# Substitutions in an antibody Fv against Cx9C motif-containing protein 4

The target was mitochondrial Cx9C motif-containing protein 4 from Agaricomycetes.

Target sequence: MQKVVCQNEACALQGCLGKNTYSPEKCDEQMRRLYLCCQRMYDSNSNADSHPCPMPSVVDRWLKSHPPQGQKSSEISG

Starting Fv, numbered sequentially along each chain: VH: QITLKESGPTLVKPTQTLTLTCTFSGFSLNNPLIGVSWIRQPPGKALEWLALIFPMGYKRNNPSLKSRLTVTKDTSKNQVVLTMTNMDPVDTATYYCARLDFETMDYYWGQGTLVTVSS VL: DIQMTQSPSSLSTSVGDRVTITCRASQGIEDQLAWYQQKPGKAPKLLIYEASNLASGVASRFSGSGSGTDFTFTISSLQPEDVATYFCQQNYGGVRTFGQGTKLEIK

A model of the two together, with the target as the first chain:
């Protein structure tokens, strides 16, 4: 089951969501890890596709609006 | 438009295996933020959660039902299948599937299907 | 597993009245609680999630509060279309359990 790109990150996200159904923001770190994995896949091969990964534009938009913890973005909060 | 439709037998004899299919329409299950849950409600009683499955394969069954439950998916058909072994009259209930969209917090239940377990 | 106890089990009141329903969890569940409405012959509908957040498209007369073990659901001014059974549901740790429900009727 390691043959699907980003499968492990997707499974971790889904496990977190299953435990935090009514507080999905508690899973932002798992979402970030999945989307960074997806971004690396797209960066290495722009034609790549994997079931856990949404379209590149969705990944990029989410990552820009959810910067890593400890990187409080004054540029976004303005 | 989003729809979920439960399908399967409406009458099952004790000891038989129940197989129910939940068929979705209106969206693809490619988004890792979509989960599907099975829930039942015996007539006049509380809802009881049965199972959760994500399209990427993560799943969890209600531990009080032990190994009686199997949940599987066919993402290409937009289907999730619940199998429940060794049915008993106490398992008579309306069985629902529900789509959980964790991005929009939009929870959508199917209409349900009544399954009666009797001789 | 975590048991959810609702109170009252049934309630009959008048249009315009304030309705209050409570749920108690057998152990702390933080804010991992939802409230559902189930009208006769229909599937449940999510009203409140994360104890106090109003779901999309849900009327503002519905509200929820609480955390830990004690939770409250309120209808600020009862409308005729609010006749239904109301359930709480917890999802702490991923194993879901429901309250037994509160049947709401109009006098």

Nothing was measured; all structures and effects on binding were computed predictions.

1. Heavy F54Y with light N91S was predicted to be unfavorable for binding. Heavy F54 had rested against target Q14, L17 and G18, while light N91 had hydrogen-bonded to target T21 and the G18 backbone. The variant could not be placed reliably, leaving it unclear whether the added hydroxyl or the shortened side chain was responsible.

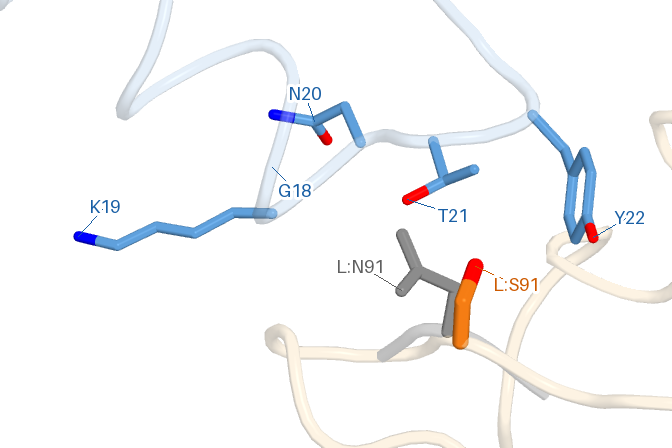
Light N91S near target G18, T21 and Y22, with the old side chain gray, the new orange and target residues blue. Only one of the repeated predictions is pictured each time, with dashes for its possible hydrogen bonds; the description keeps to bonds found in a majority of the models.

2. For the binder carrying light D31H and Q89Y, modelled association was disfavored relative to the parent sequence. Light D31 had formed a salt bridge with target K26 and a hydrogen bond with S23; light Q89 had hydrogen-bonded to target Y22. Lost charge or crowding may have hurt, but no dependable structure emerged to show either.

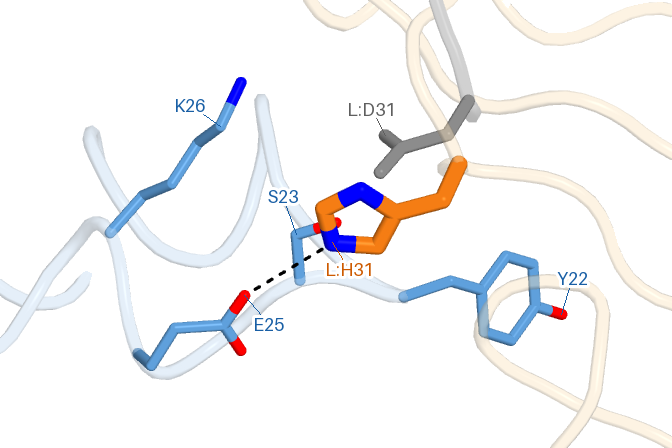
Light D31H beside target S23, E25 and K26.

3. In the variant with heavy Y58F and light N91S, the predicted interaction was roughly preserved, and the parent sequence stayed. Heavy F58 still contacted target Q14 and G15. Light S91 lost the asparagine's hydrogen bonds but remained against target Y22. Those bonds therefore seemed dispensable, casting suspicion on heavy F54Y in step 1.

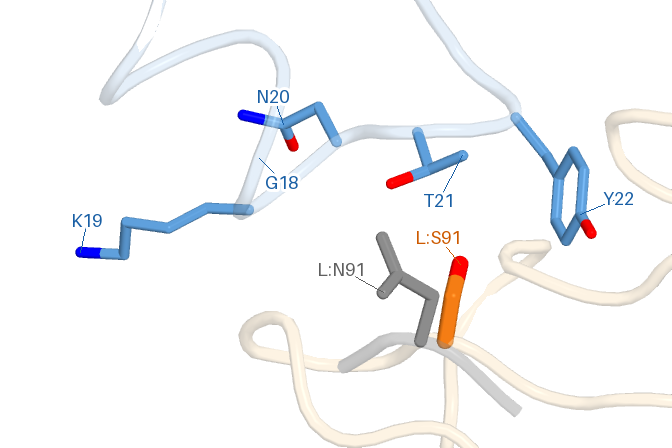
Light N91S alongside target residues G18 through Y22.

4. The computed affinity conferred by heavy Y58Q and light N91Y trailed that of the parent sequence. One substitution removed a ring lying on target Q14 and G15; the other added one beside target T21 and Y22. Without a trustworthy pose, the cause remained open.

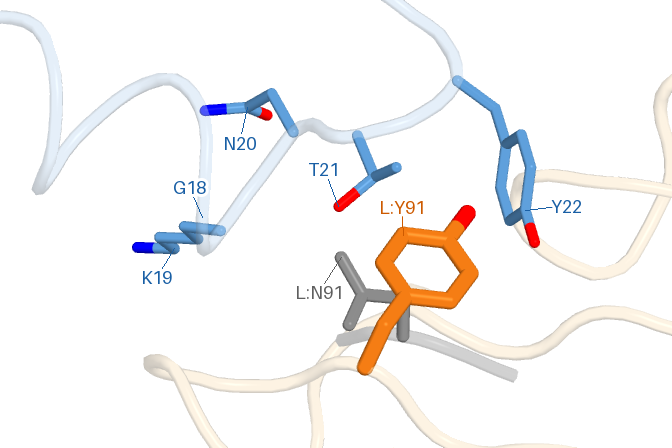
Light N91Y alongside target residues G18 through Y22.

5. Heavy Y107E with light G93N had a favorable predicted effect, and both entered the parent sequence. Heavy Y107 had lain against target T21 and Y22, hydrogen-bonding to the T21 backbone; glutamate instead hydrogen-bonded to target Y22. Light 93 only grazed target K19 either way. A carboxylate is a good partner for a tyrosine hydroxyl, although neither substitution was tested alone.

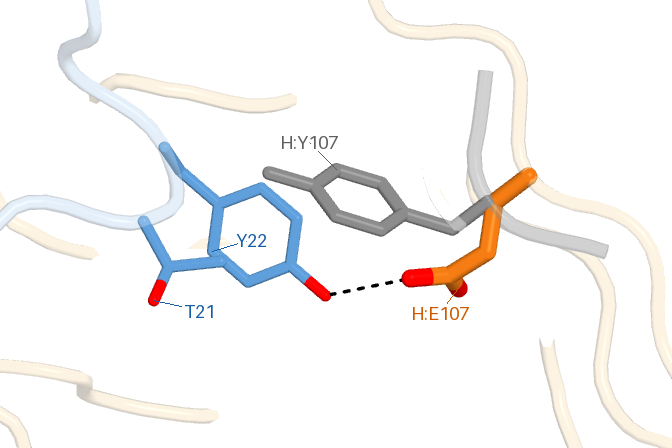
Heavy Y107E with target T21 and Y22.

6. With heavy P55S and F102H, modelled association was favored over the parent sequence, and both were kept. Serine hydrogen-bonded to target Q14, which proline had hardly reached. Histidine retained phenylalanine's contacts with target L17 and T21 and added a hydrogen bond to the T21 backbone. Around target Y22, light L46 and R96 gained contacts while light A34 lost one. Adding polar partners while keeping a ring plausibly helped.

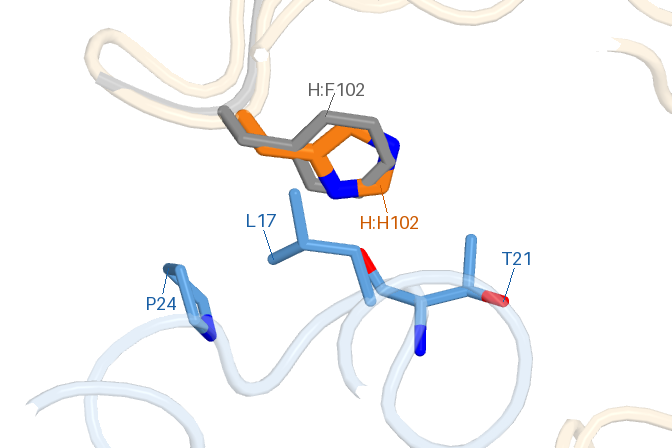
Heavy F102H among target L17, T21 and P24.

7. In the variant with heavy L33W and E107L, the predicted interaction was weakened. Tryptophan kept leucine's contact with target M31 but exchanged L13 for L17. Heavy L107 could not hydrogen-bond to target Y22 and made no lasting contact, and heavy H102 lost its bond to the target backbone. New light-chain contacts apparently did not compensate.

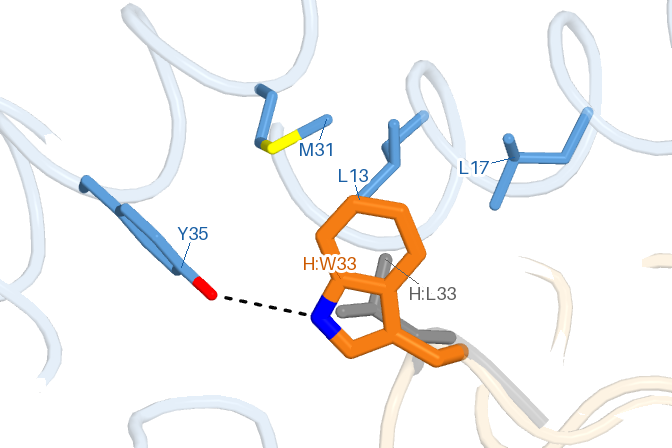
Heavy L33W near target L13, L17 and M31.

8. The expected affinity with heavy M56Q and M105I fell far below that of the parent sequence. Heavy M56 had stretched across target V4, Q7, A10, C11 and Q14, and heavy M105 across target Y22 and P24. No reliable pose resulted. A polar amide or a branched side chain may have been a poor replacement for flexible, nonpolar methionine.

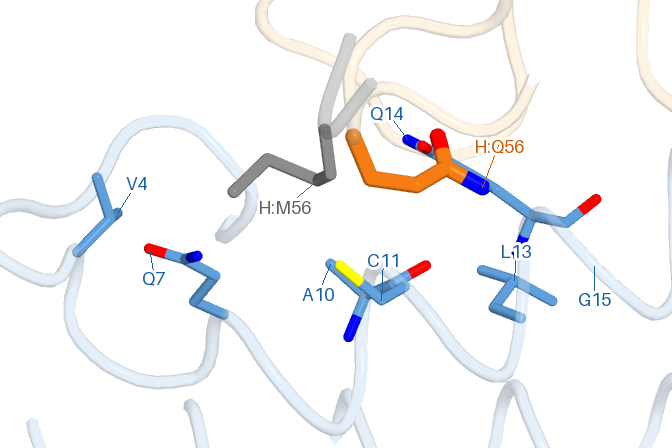
Heavy M56Q, overlaid on the parent pose, near target Q7, A10, C11 and Q14.

9. Heavy F54P with light Y49L was computed to be strongly unfavorable. Light L49 still met target Y22, but heavy P54 lost target L17 and G18. Neighboring heavy S55 and M56 lost their hydrogen bonds to target Q14, and heavy Y58 its packing there. This suggested that proline had disturbed the whole CDR-H2 loop, though the light substitution could have contributed.

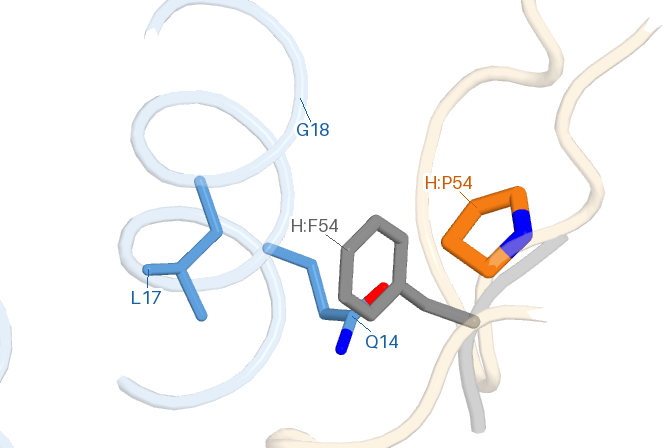
Heavy F54P with target Q14, L17 and G18.

10. For the binder carrying heavy S55H and H102F, predicted association was heavily disfavored. Heavy H55 lay against target H51 instead of hydrogen-bonding to target Q14. Heavy F102 kept its packing but could not bond to the target T21 backbone, and light R96 lost its bond to target Y22. The hydrogen bonds acquired in step 6 were thus gone, which probably outweighed other light-chain gains.

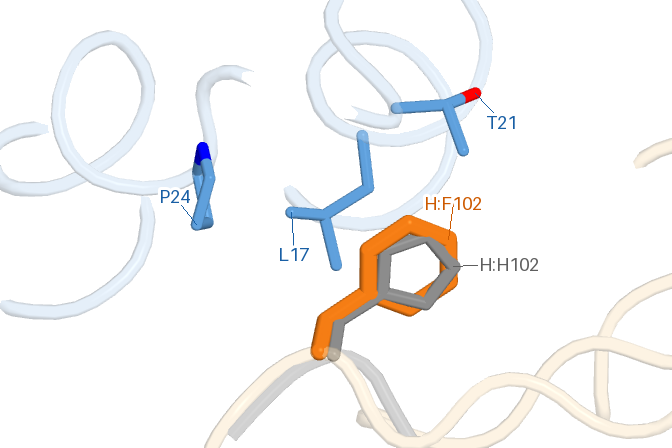
Heavy H102F among target L17, T21 and P24.

11. In the variant with heavy H102Y and light N91L, the modelled interaction was weakened. Leucine spread across target N20, T21 and Y22, and tyrosine still covered target L17 and T21. However, the bonds from heavy 102 to the target T21 backbone and from heavy E107 to target Y22 disappeared. The extra bulk seemed a poor trade for them.

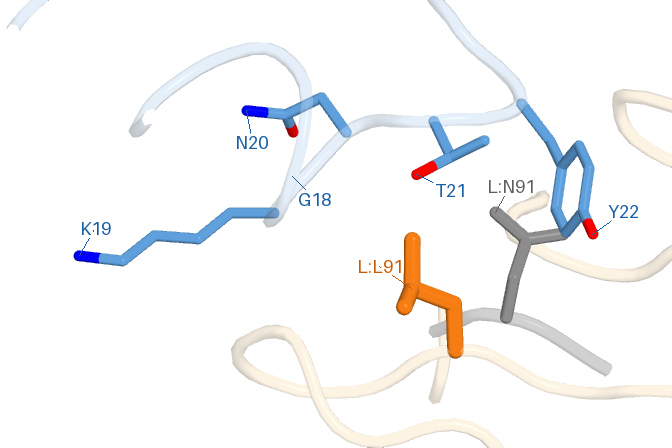
Light N91L near target N20, T21 and Y22.

12. The predicted affinity conferred by heavy P32V and light N91S exceeded that of the parent sequence, and both were carried forward. Valine kept the backbone hydrogen bond to target Q14 and the contact with P52, while serine stayed against target Y22. These unchanged contacts did not explain the gain. A subtle repositioning might have, since heavy M56 now reached target P52 and light D31 regained its salt bridge with target K26.

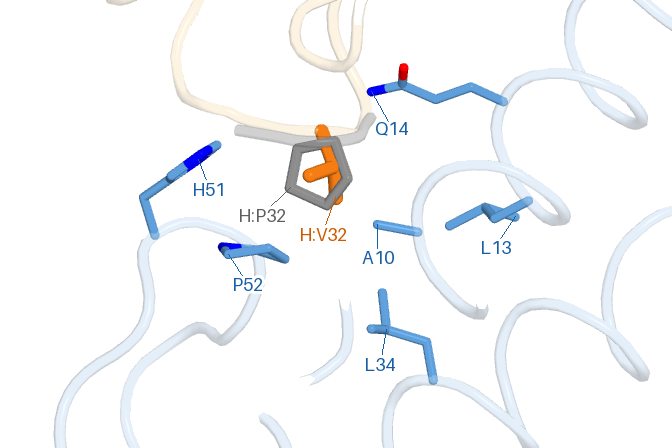
Heavy P32V near target Q14, H51 and P52.

13. Heavy R60L with light N93S had an unfavorable computed effect. Arginine had reached target G18, whereas leucine found no stable partner, and heavy Y58 also slipped off that glycine. Light 93 still only brushed target K19, but light R96 shifted from target Y22 to T21. Reduced coverage of target G18 was one possible cause.

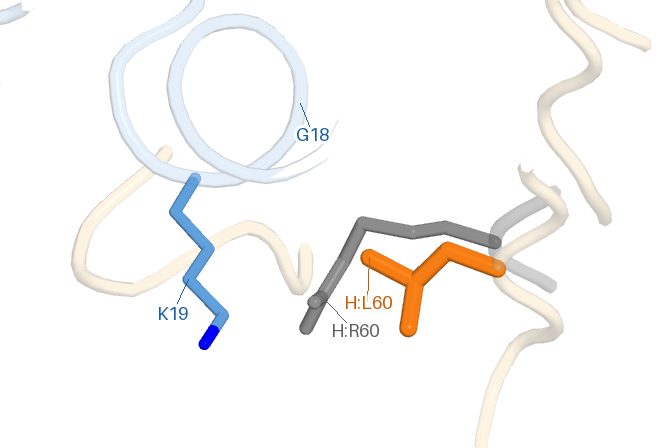
Heavy R60L with target G18 and K19.

14. With heavy V32P and M105F, modelled association was strongly disfavored relative to the parent sequence, and the pose was uncertain. Earlier parents had accommodated heavy P32, making phenylalanine the likelier source of so large a drop. Its rigid ring may not have fitted where methionine had met target Y22 and P24.

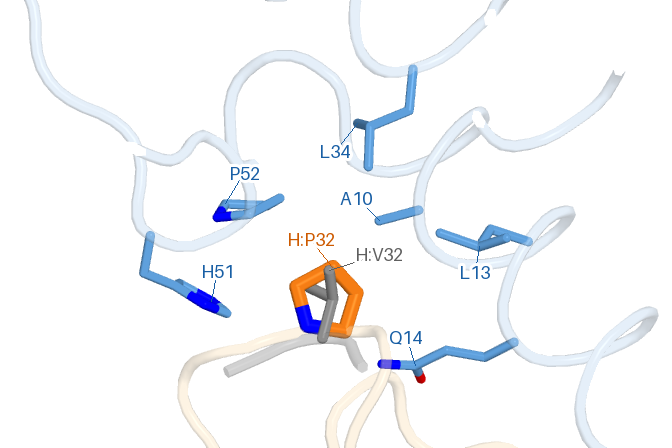
Heavy V32P, overlaid on the parent pose, near target Q14 and P52.

15. In the variant with light N53K and R96I, the predicted interaction was about preserved, and neither substitution was kept. Lysine formed a new salt bridge with target E25. Isoleucine gave up arginine's hydrogen bond and most of its contact with target Y22, and light D31 lost its bridge to target K26. Gains and losses may have cancelled.

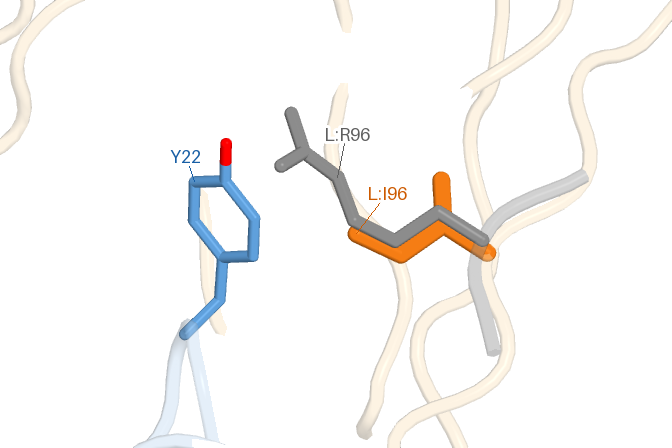
Light R96I beside target Y22.

16. The computed affinity with light E50D and R96G trailed that of the parent sequence. Aspartate kept the hydrogen bond to target S23 and added a backbone bond to Y22, but remained near the like charge of target E25. Glycine lost arginine's hold on target Y22, and heavy H102 lost its bond to the target T21 backbone. Unlike step 15, no new salt bridge offered possible compensation.

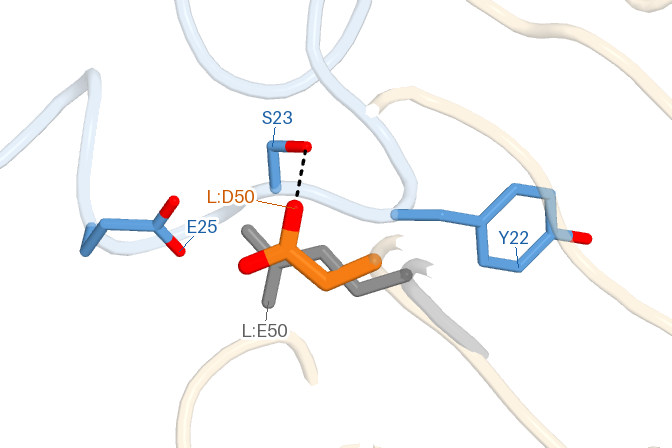
Light E50D near target Y22, S23 and E25.

The best design came from step 12 and was predicted to bind far better than the start. It carried heavy P32V, P55S, F102H and Y107E, with light N91S and G93N.

Final sequence: VH: QITLKESGPTLVKPTQTLTLTCTFSGFSLNNVLIGVSWIRQPPGKALEWLALIFSMGYKRNNPSLKSRLTVTKDTSKNQVVLTMTNMDPVDTATYYCARLDHETMDEYWGQGTLVTVSS VL: DIQMTQSPSSLSTSVGDRVTITCRASQGIEDQLAWYQQKPGKAPKLLIYEASNLASGVASRFSGSGSGTDFTFTISSLQPEDVATYFCQQSYNGVRTFGQGTKLEIK

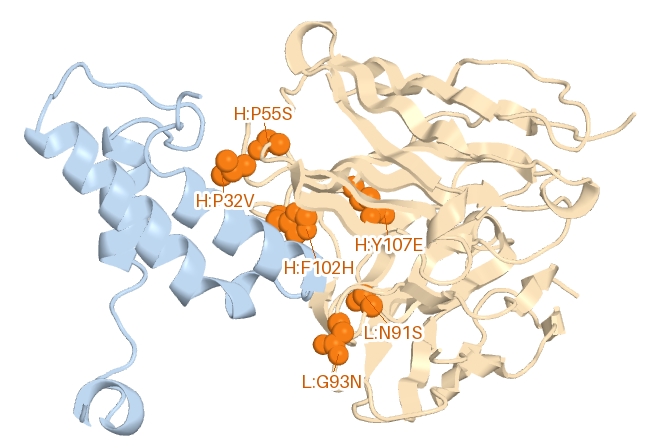
The final complex, with the target pale blue, the binder pale orange and side chains differing from the start as orange spheres.

The predictions favored a binder that held both the target helix around Q14 and the loop around Y22, although paired substitutions left individual preferences inferred. On the helix, they favored phenylalanine at heavy 54, a small hydrogen-bonding serine at 55, methionine at 56 and an aromatic ring at 58, supported by heavy V32, L33 and R60.

On the loop, they favored hydrogen-bonding side chains, heavy H102 for the target T21 backbone and heavy E107 for target Y22, alongside flexible heavy M105 and small light S91. Light Y36, L46, Y49 and R96 surrounded the same tyrosine, while acidic light E30 and D31 paired with target K26.

Disfavored variants put proline or tyrosine at heavy 54, replaced either contacting methionine, enlarged light 91, or gave up the hydrogen bonds at heavy 55, 102 or 107.